Nanobody variants against a Litoreibacter tissue inhibitor of metalloproteinase

The target is a tissue inhibitor of metalloproteinase from Litoreibacter, or possibly one domain of it. The site lies mostly on beta strands and adjoining loops, where acidic and hydroxyl-bearing residues border aliphatic and aromatic ones.

Target sequence: MISRKITATTAALAALLALPLAAQTTQCTFTTECFESESCTDTSFSMAIEQTEGKTALVSDAETVTASVGGSDTVRVYVGVTDSAFHLMSRAADGTARYSTHLYEGPMVVSYLGNCEGAD

Starting binder, a 118-residue nanobody: EVQLVESGGGLVQPGGSLTLSCAASGFTLSSYSVAWYRQAPGKKRELVAGISDLGSANYMDSVKGRFTISRDNAKNSVYLQMNSLRAEDTAVYYCAAFSAGLSPKAYWGQGTLVTVSS

The two are predicted to dock like this:
């Protein structure tokens, strides 16, 4: 005759792994500063590229610039607009970096040569 | 009240010397790159000399060996020593301060007149 076993239904809550978007911080250091054409001198300027949750920003100790990302397969480009300047940043996979600002109190362009490191 | 003020301009004979000063008030100049520009009547403004926040100096070719830019951060000032002056150095001289980075700033002085003539 029939024997029925007790079925304990464990509702396995499928823990949807809501993995956060990879948080990335890339450090960039610029050691050459050029005003307009050929007035280049040594400098010490650093910023970070921060990417979290599909957002990208250029970050220093004092400022955060929200950036749009573009570029090519080999060169990533970041574009930001603030109250004081238009910002353009590019980096290559080998770490080569170029940064420029177009100051609204001008017109004037300041350009920087440097390198980025860190994750991809 | 943020200012850059140039001083030290005047009339000088060819071969003479002048020292221009650029004094900042209302902000700390030591974190700024500073440059001297000049503009002669009817001419475009041209960069004469610059000094970075790290103290590295650069000069246009026509003034190398005659002009020296220096900074004194304790006095919140930058100087342009002009030696062996020539008639073609006659211009209004401006100092300008630039901060680098994600919040760039530029300040300009009002100018000081340098006249080199007999």

Numbering is sequential along each chain, with no antibody scheme, and all substitutions are in the binder. Both the structures and the effects on binding are computed estimates, untested by experiment.

1. The candidate combines S to T at position 52 in CDR2 with G to P at position 101 in CDR3. S52 hydrogen-bonds to the backbone of target D42, and the G101 backbone to target Y99. According to the structural model, the pair decreases binding. No reliable pose emerges. Proline's restricted backbone may be responsible, but its effect is not isolated.

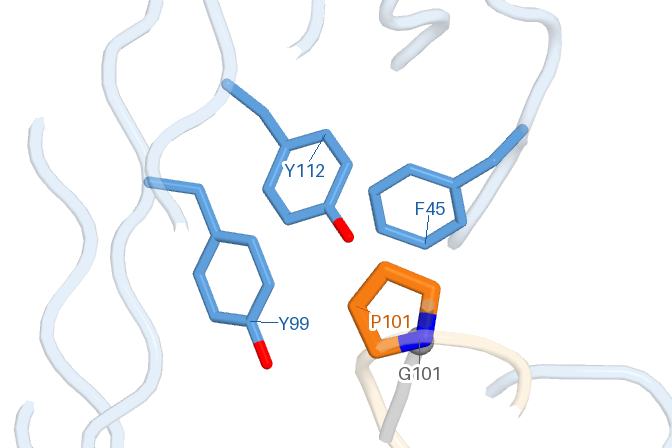
G to P at position 101, with the old residue gray, the new one orange and target F45, Y99 and Y112 blue. The close-ups each come from a single predicted structure, whose polar contacts are dashed; the discussion ignores those that don't recur across predictions.

2. S to Y at position 52 replaces the serine bonded to the target D42 backbone. The binder is likely neither tighter nor looser than the parent sequence. The ring's placement is uncertain, leaving this tolerance unexplained, and S52 stays.

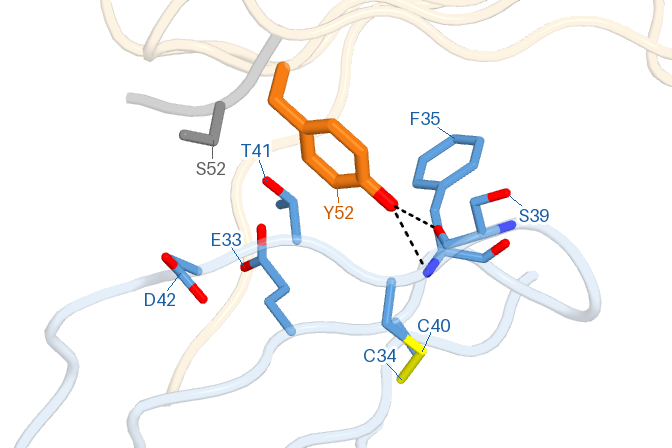
S to Y at position 52, with target E33, F35, T41 and D42.

3. N to L at position 58 in CDR2 replaces an amide resting against target T41. We'd expect binding on par with the parent sequence, which is kept. The model gives no dependable pose, but hydrophobicity alone seems to add little here.

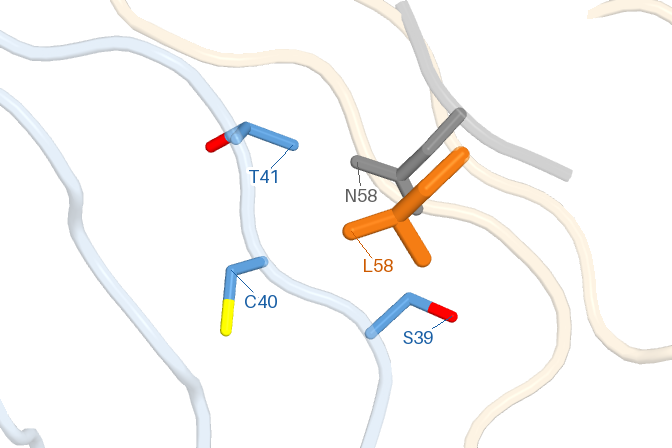
N to L at position 58, with target S39, C40 and T41.

4. S to L at position 52 accompanies A to Y at position 100 in CDR3. S52 bonds to target D42, and A100 lies against target Y112. The predicted effect is lower affinity. The geometry is unresolved, though crowding or the loss of the serine hydroxyl could contribute.

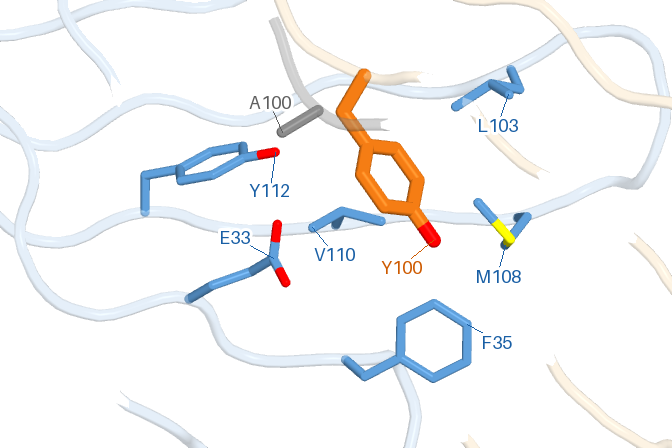
A to Y at position 100, with target E33, F35, V110 and Y112.

5. N to H at position 58 exchanges the amide beside target T41 for a ring. This should make binding no different. H58 reaches target F35, S39 and T41, and binder F98 gains target V110. The wider contact brings no apparent benefit, and the substitution is set aside.

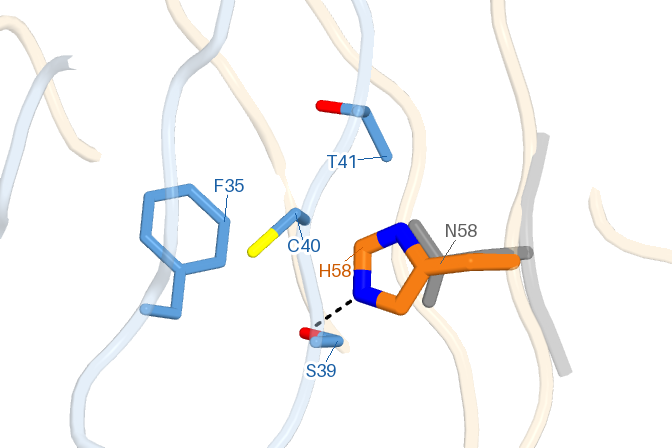
N to H at position 58, with target F35, S39 and T41.

6. The candidate has L to I at both positions 54 and 102. L54 in CDR2 covers target D42, T43 and S44, while L102 in CDR3 sits among target F45, M47, L58, V59, S60, E63, V65 and Y99. The variant is predicted to lose affinity. No trustworthy pose is available. Branching nearer the backbone may fit either location poorly, even with hydrophobicity preserved.

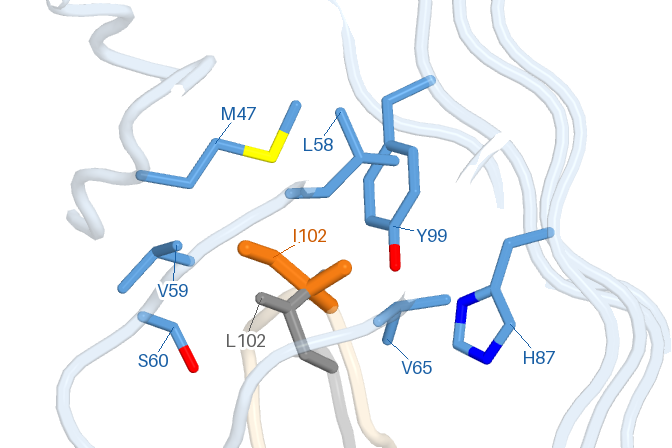
L to I at position 102, with target M47, L58, V65 and Y99.

7. S to Y at position 33 in CDR1 comes with L to W at position 102. S33 hydrogen-bonds to target E33, and L102 fills the largely hydrophobic pocket around target M47. In the model, these substitutions decrease binding. The complex is poorly defined, but either ring may be too large for its space.

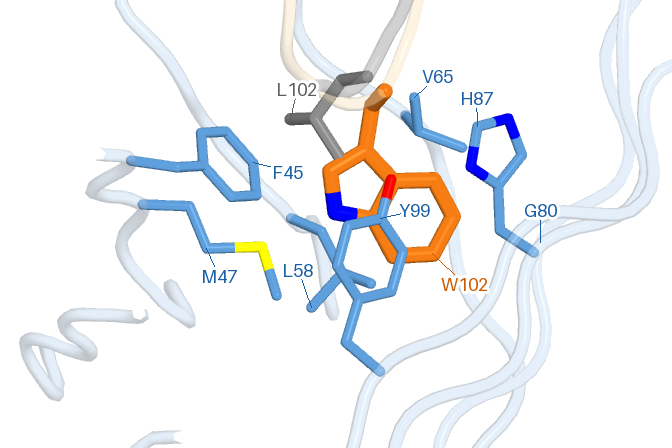
L to W at position 102, with target F45, M47, H87 and Y99.

8. N to Q at position 58 lengthens the side chain touching target T41. Binding is likely neither tighter nor looser, and the parent sequence stands. The new contacts cannot be assigned, but extra reach appears to offer nothing.

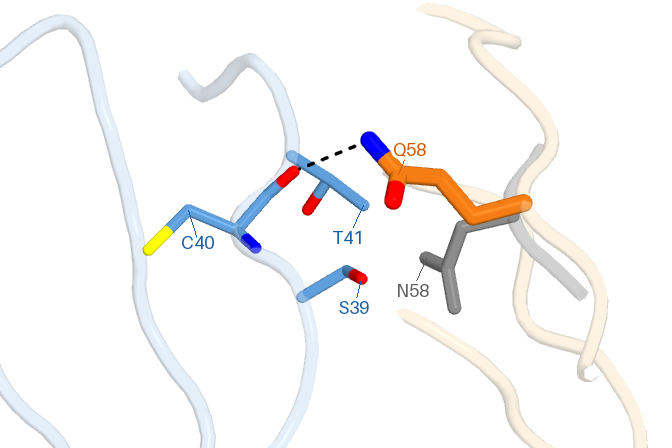
N to Q at position 58, with target S39, C40 and T41.

9. S to D at position 33 joins F to D at position 98 in CDR3. S33 bonds to target E33, and F98 lies against target F35 and M108. We'd expect weaker binding than with the parent sequence. Without a settled pose, two explanations remain plausible: repulsion from target E33, and a charge placed against a nonpolar patch.

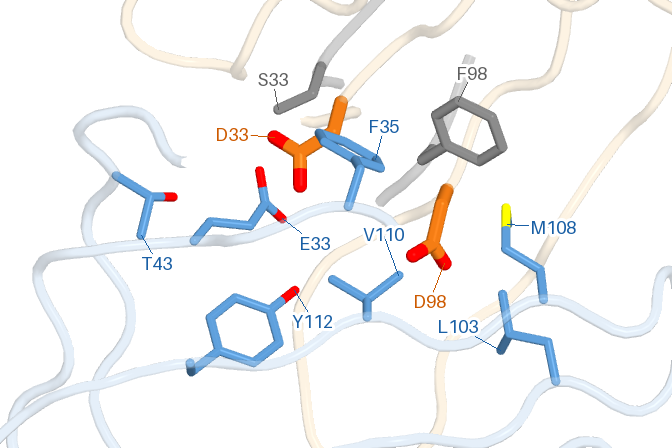
F to D at position 98 and S to D at position 33, with target E33, F35 and M108.

10. L to Y at position 54 is paired with G to S at position 101. L54 covers target D42 through S44, and G101 bonds to target Y99. Computed affinity is essentially unchanged, and neither substitution is kept. Y54 retains leucine's contacts, suggesting a tolerant position, while S101 only grazes target F45, E63 and Y99. Binder F98 gains target V110, and binder A100 gains target F45.

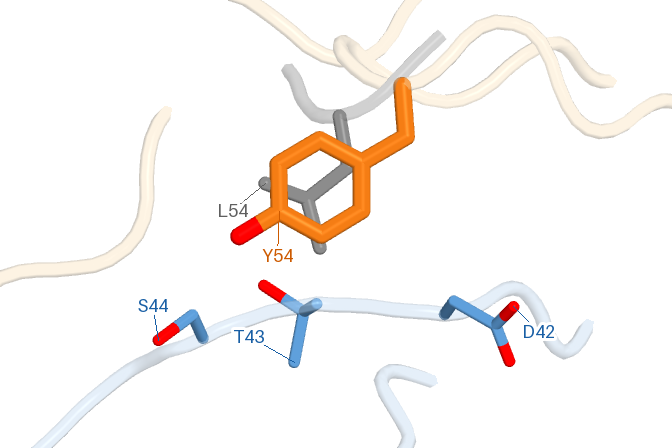
L to Y at position 54, with target D42, T43 and S44.

11. N to A at position 58 trims the residue against target T41 to a methyl group. This should make binding much tighter, and the candidate becomes the parent sequence. A58 rests on target S39. Binder Y37 now touches and hydrogen-bonds to target E36, and binder S56 bonds to the target D42 backbone, although binder L54 loses target S44. Since L, H and Q made little difference, small size probably lets this face settle closer.

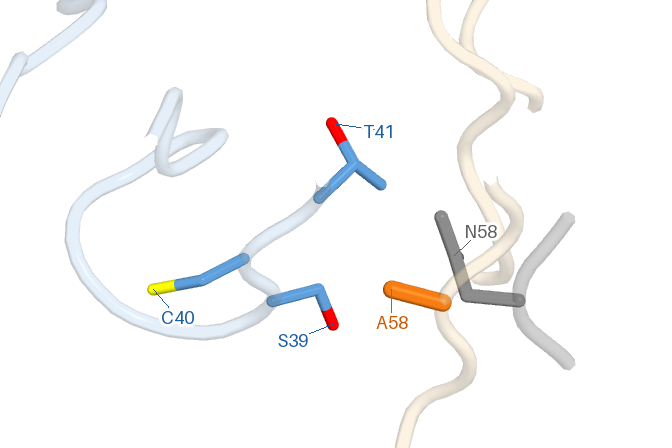
N to A at position 58, with target S39, C40 and T41.

12. The candidate carries S to Y at position 52 and S to G at position 56, both in CDR2. Each serine bonds to the target D42 backbone, and S56 also lies against target T41. The variant is predicted to lose a great deal of affinity, and its pose is uncertain. Y52 was tolerated in the starting sequence, so the cost may come from G56, from losing both serines, or from a closer fit that leaves tyrosine no room.

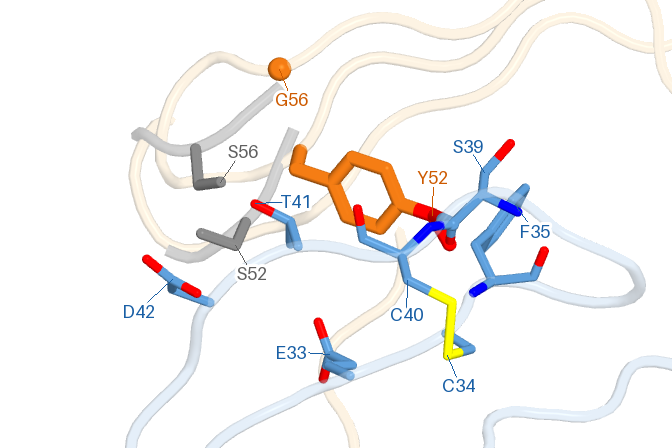
S to Y at position 52 and S to G at position 56, with target F35, T41 and D42.

13. D to A at position 53 in CDR2 accompanies G to L at position 101. D53 brushes target T43, and G101 bonds to target Y99. According to the model, binding decreases sharply. No firm pose supports an explanation. A leucine beside binder L102 might crowd the pocket, but A53 could also contribute.

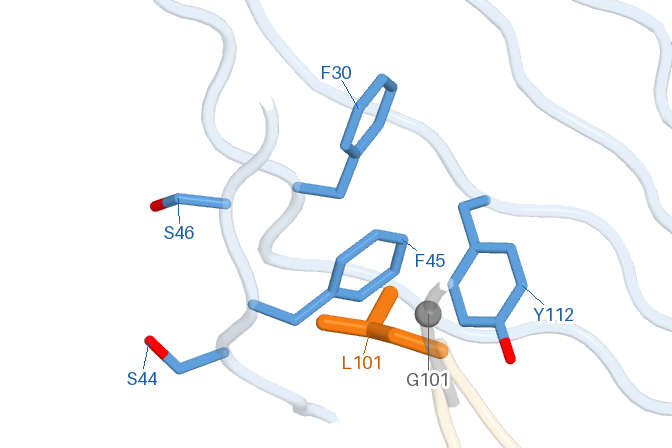
G to L at position 101, laid onto the earlier design's pose, with target F30, F45 and Y112.

14. S to R at position 103 in CDR3 replaces a serine touching target E63. The binder is likely about as tight as the parent sequence, which is retained. R103 forms a salt bridge with target E63, whose benefit may be offset by the cost of desolvating and ordering the arginine.

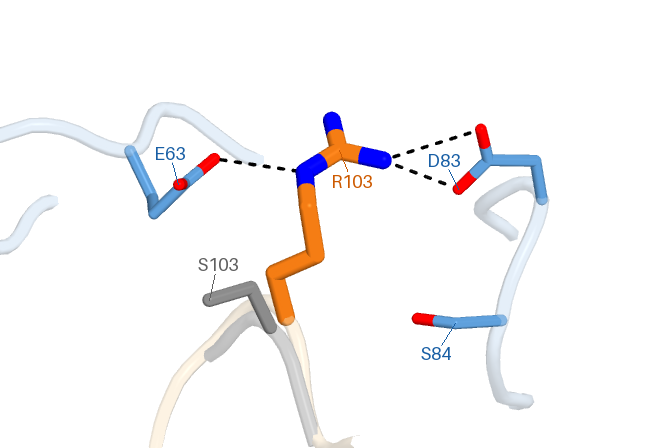
S to R at position 103, with target E63, D83 and S84.

15. A to P at position 100 comes with S to D at position 103. A100 contacts target F45 and Y112, and S103 contacts target E63. We'd expect stronger binding, and both substitutions enter the parent sequence. P100 keeps both aromatic partners, while D103 only skims target E63 and S84. Binder A35 gains target F35, binder F98 gains target L103, and binder D53 hydrogen-bonds to target T43. Proline may stiffen the loop in a suitable shape, though it is not tested alone.

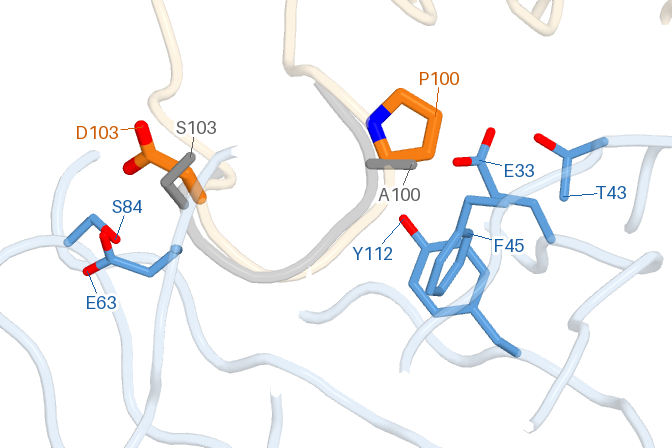
A to P at position 100 and S to D at position 103, with target F45, E63, S84 and Y112.

16. G to L at position 101 joins L to Q at position 102. G101 bonds to target Y99, and L102 occupies the pocket. Predicted affinity stays about level, so the parent sequence is unchanged. L101 keeps the backbone bond and takes over the pocket, touching target M47, L58, V59, S60, V65, H87 and Y99, while Q102 just brushes target E63. Binder F98 loses target E33 and M108, and binder P104 loses target A85. The pocket apparently accepts one leucine from either position.

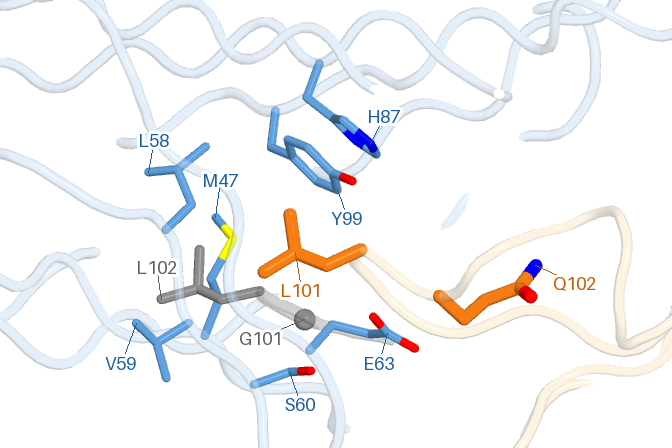
G to L at position 101 and L to Q at position 102, the old binder laid onto the new pose, with target M47, L58, E63 and Y99.

17. D to T at position 53 is combined with D to S at position 103. D53 hydrogen-bonds to target T43, and D103 lightly touches target E63 and S84. The pair should make binding tighter, and both are carried forward. T53 only grazes target T43, and S103 has no persistent contact. Binder S52 gains target T43, binder L54 regains target S44, and the binder S56 backbone bonds to target T41. Binder F98 loses target E33, and binder P104 loses target T101. Removing negative charge near an acidic surface may help, though the two effects cannot be separated.

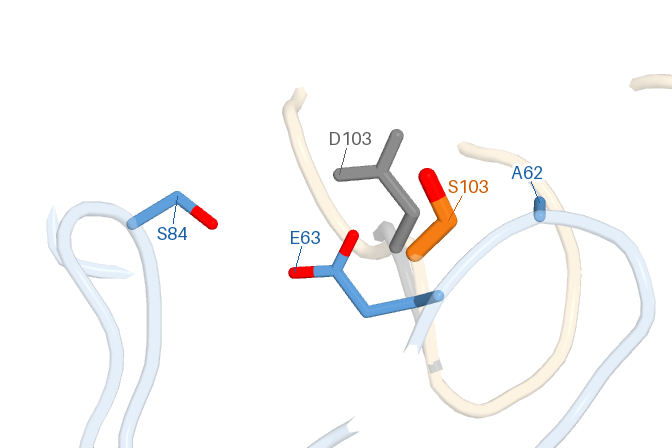
D to S at position 103, with target A62, E63 and S84.

18. G to I at position 101 replaces a glycine whose backbone now bonds to target Y99 and Y112. The variant is predicted to lose much of its affinity. I101 touches target F45, M47 and Y99 without those bonds, and binder S56 and A57 lose their hydrogen bonds to target T41. With binder L102 still present, the added bulk probably shifts the binder enough to disturb CDR2.

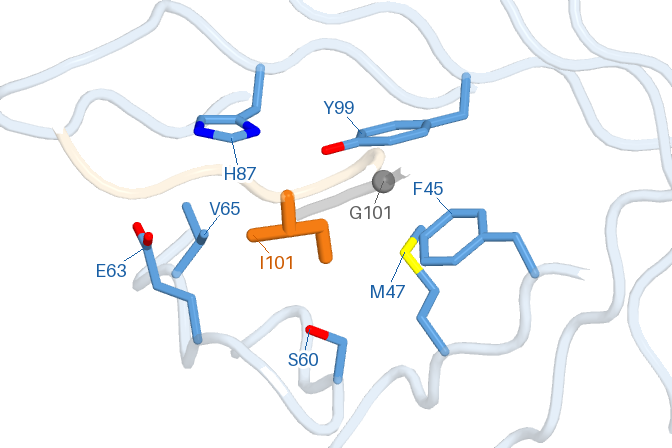
G to I at position 101, with target F45, M47 and Y99.

The best design is candidate 17, predicted to bind far more tightly than the start. It carries D to T at position 53, N to A at position 58 and A to P at position 100.

Final sequence: EVQLVESGGGLVQPGGSLTLSCAASGFTLSSYSVAWYRQAPGKKRELVAGISTLGSAAYMDSVKGRFTISRDNAKNSVYLQMNSLRAEDTAVYYCAAFSPGLSPKAYWGQGTLVTVSS

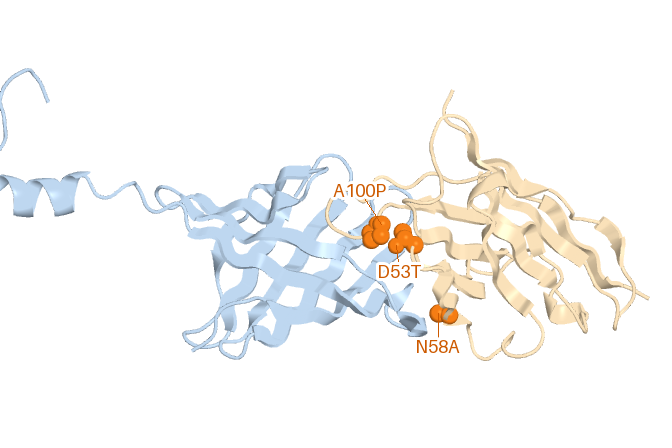
The final complex, with the target pale blue, the binder pale orange and side chains that differ from the start as orange spheres.

The predictions favor a binder whose CDR2 lies close along target S39 through S44. That means alanine rather than a larger residue at position 58, serines at 52 and 56 bonding to the target D42 backbone, and backbone bonds from positions 56, 57 and 59 to target T41 and S39. Position 54 appears to accept leucine or tyrosine. Binder S33 and Y37 supply hydroxyls to target E33 and E36, while framework L47, M60 and W108 extend the interface.

In CDR3, the favored arrangement is an aromatic F98 against target F35, M108 and V110, a compact P100 against target F45 and Y112, G101 for backbone hydrogen bonds, and a single leucine, here L102, in the pocket around target M47 and L58. The predictions argue against bulk at position 101 while L102 remains. Less firmly, because the evidence comes from paired substitutions, they disfavor aspartate at 33 or 98, tyrosine at 33 or 100, and isoleucine or tryptophan at 102. A salt bridge from position 103 brings no expected gain.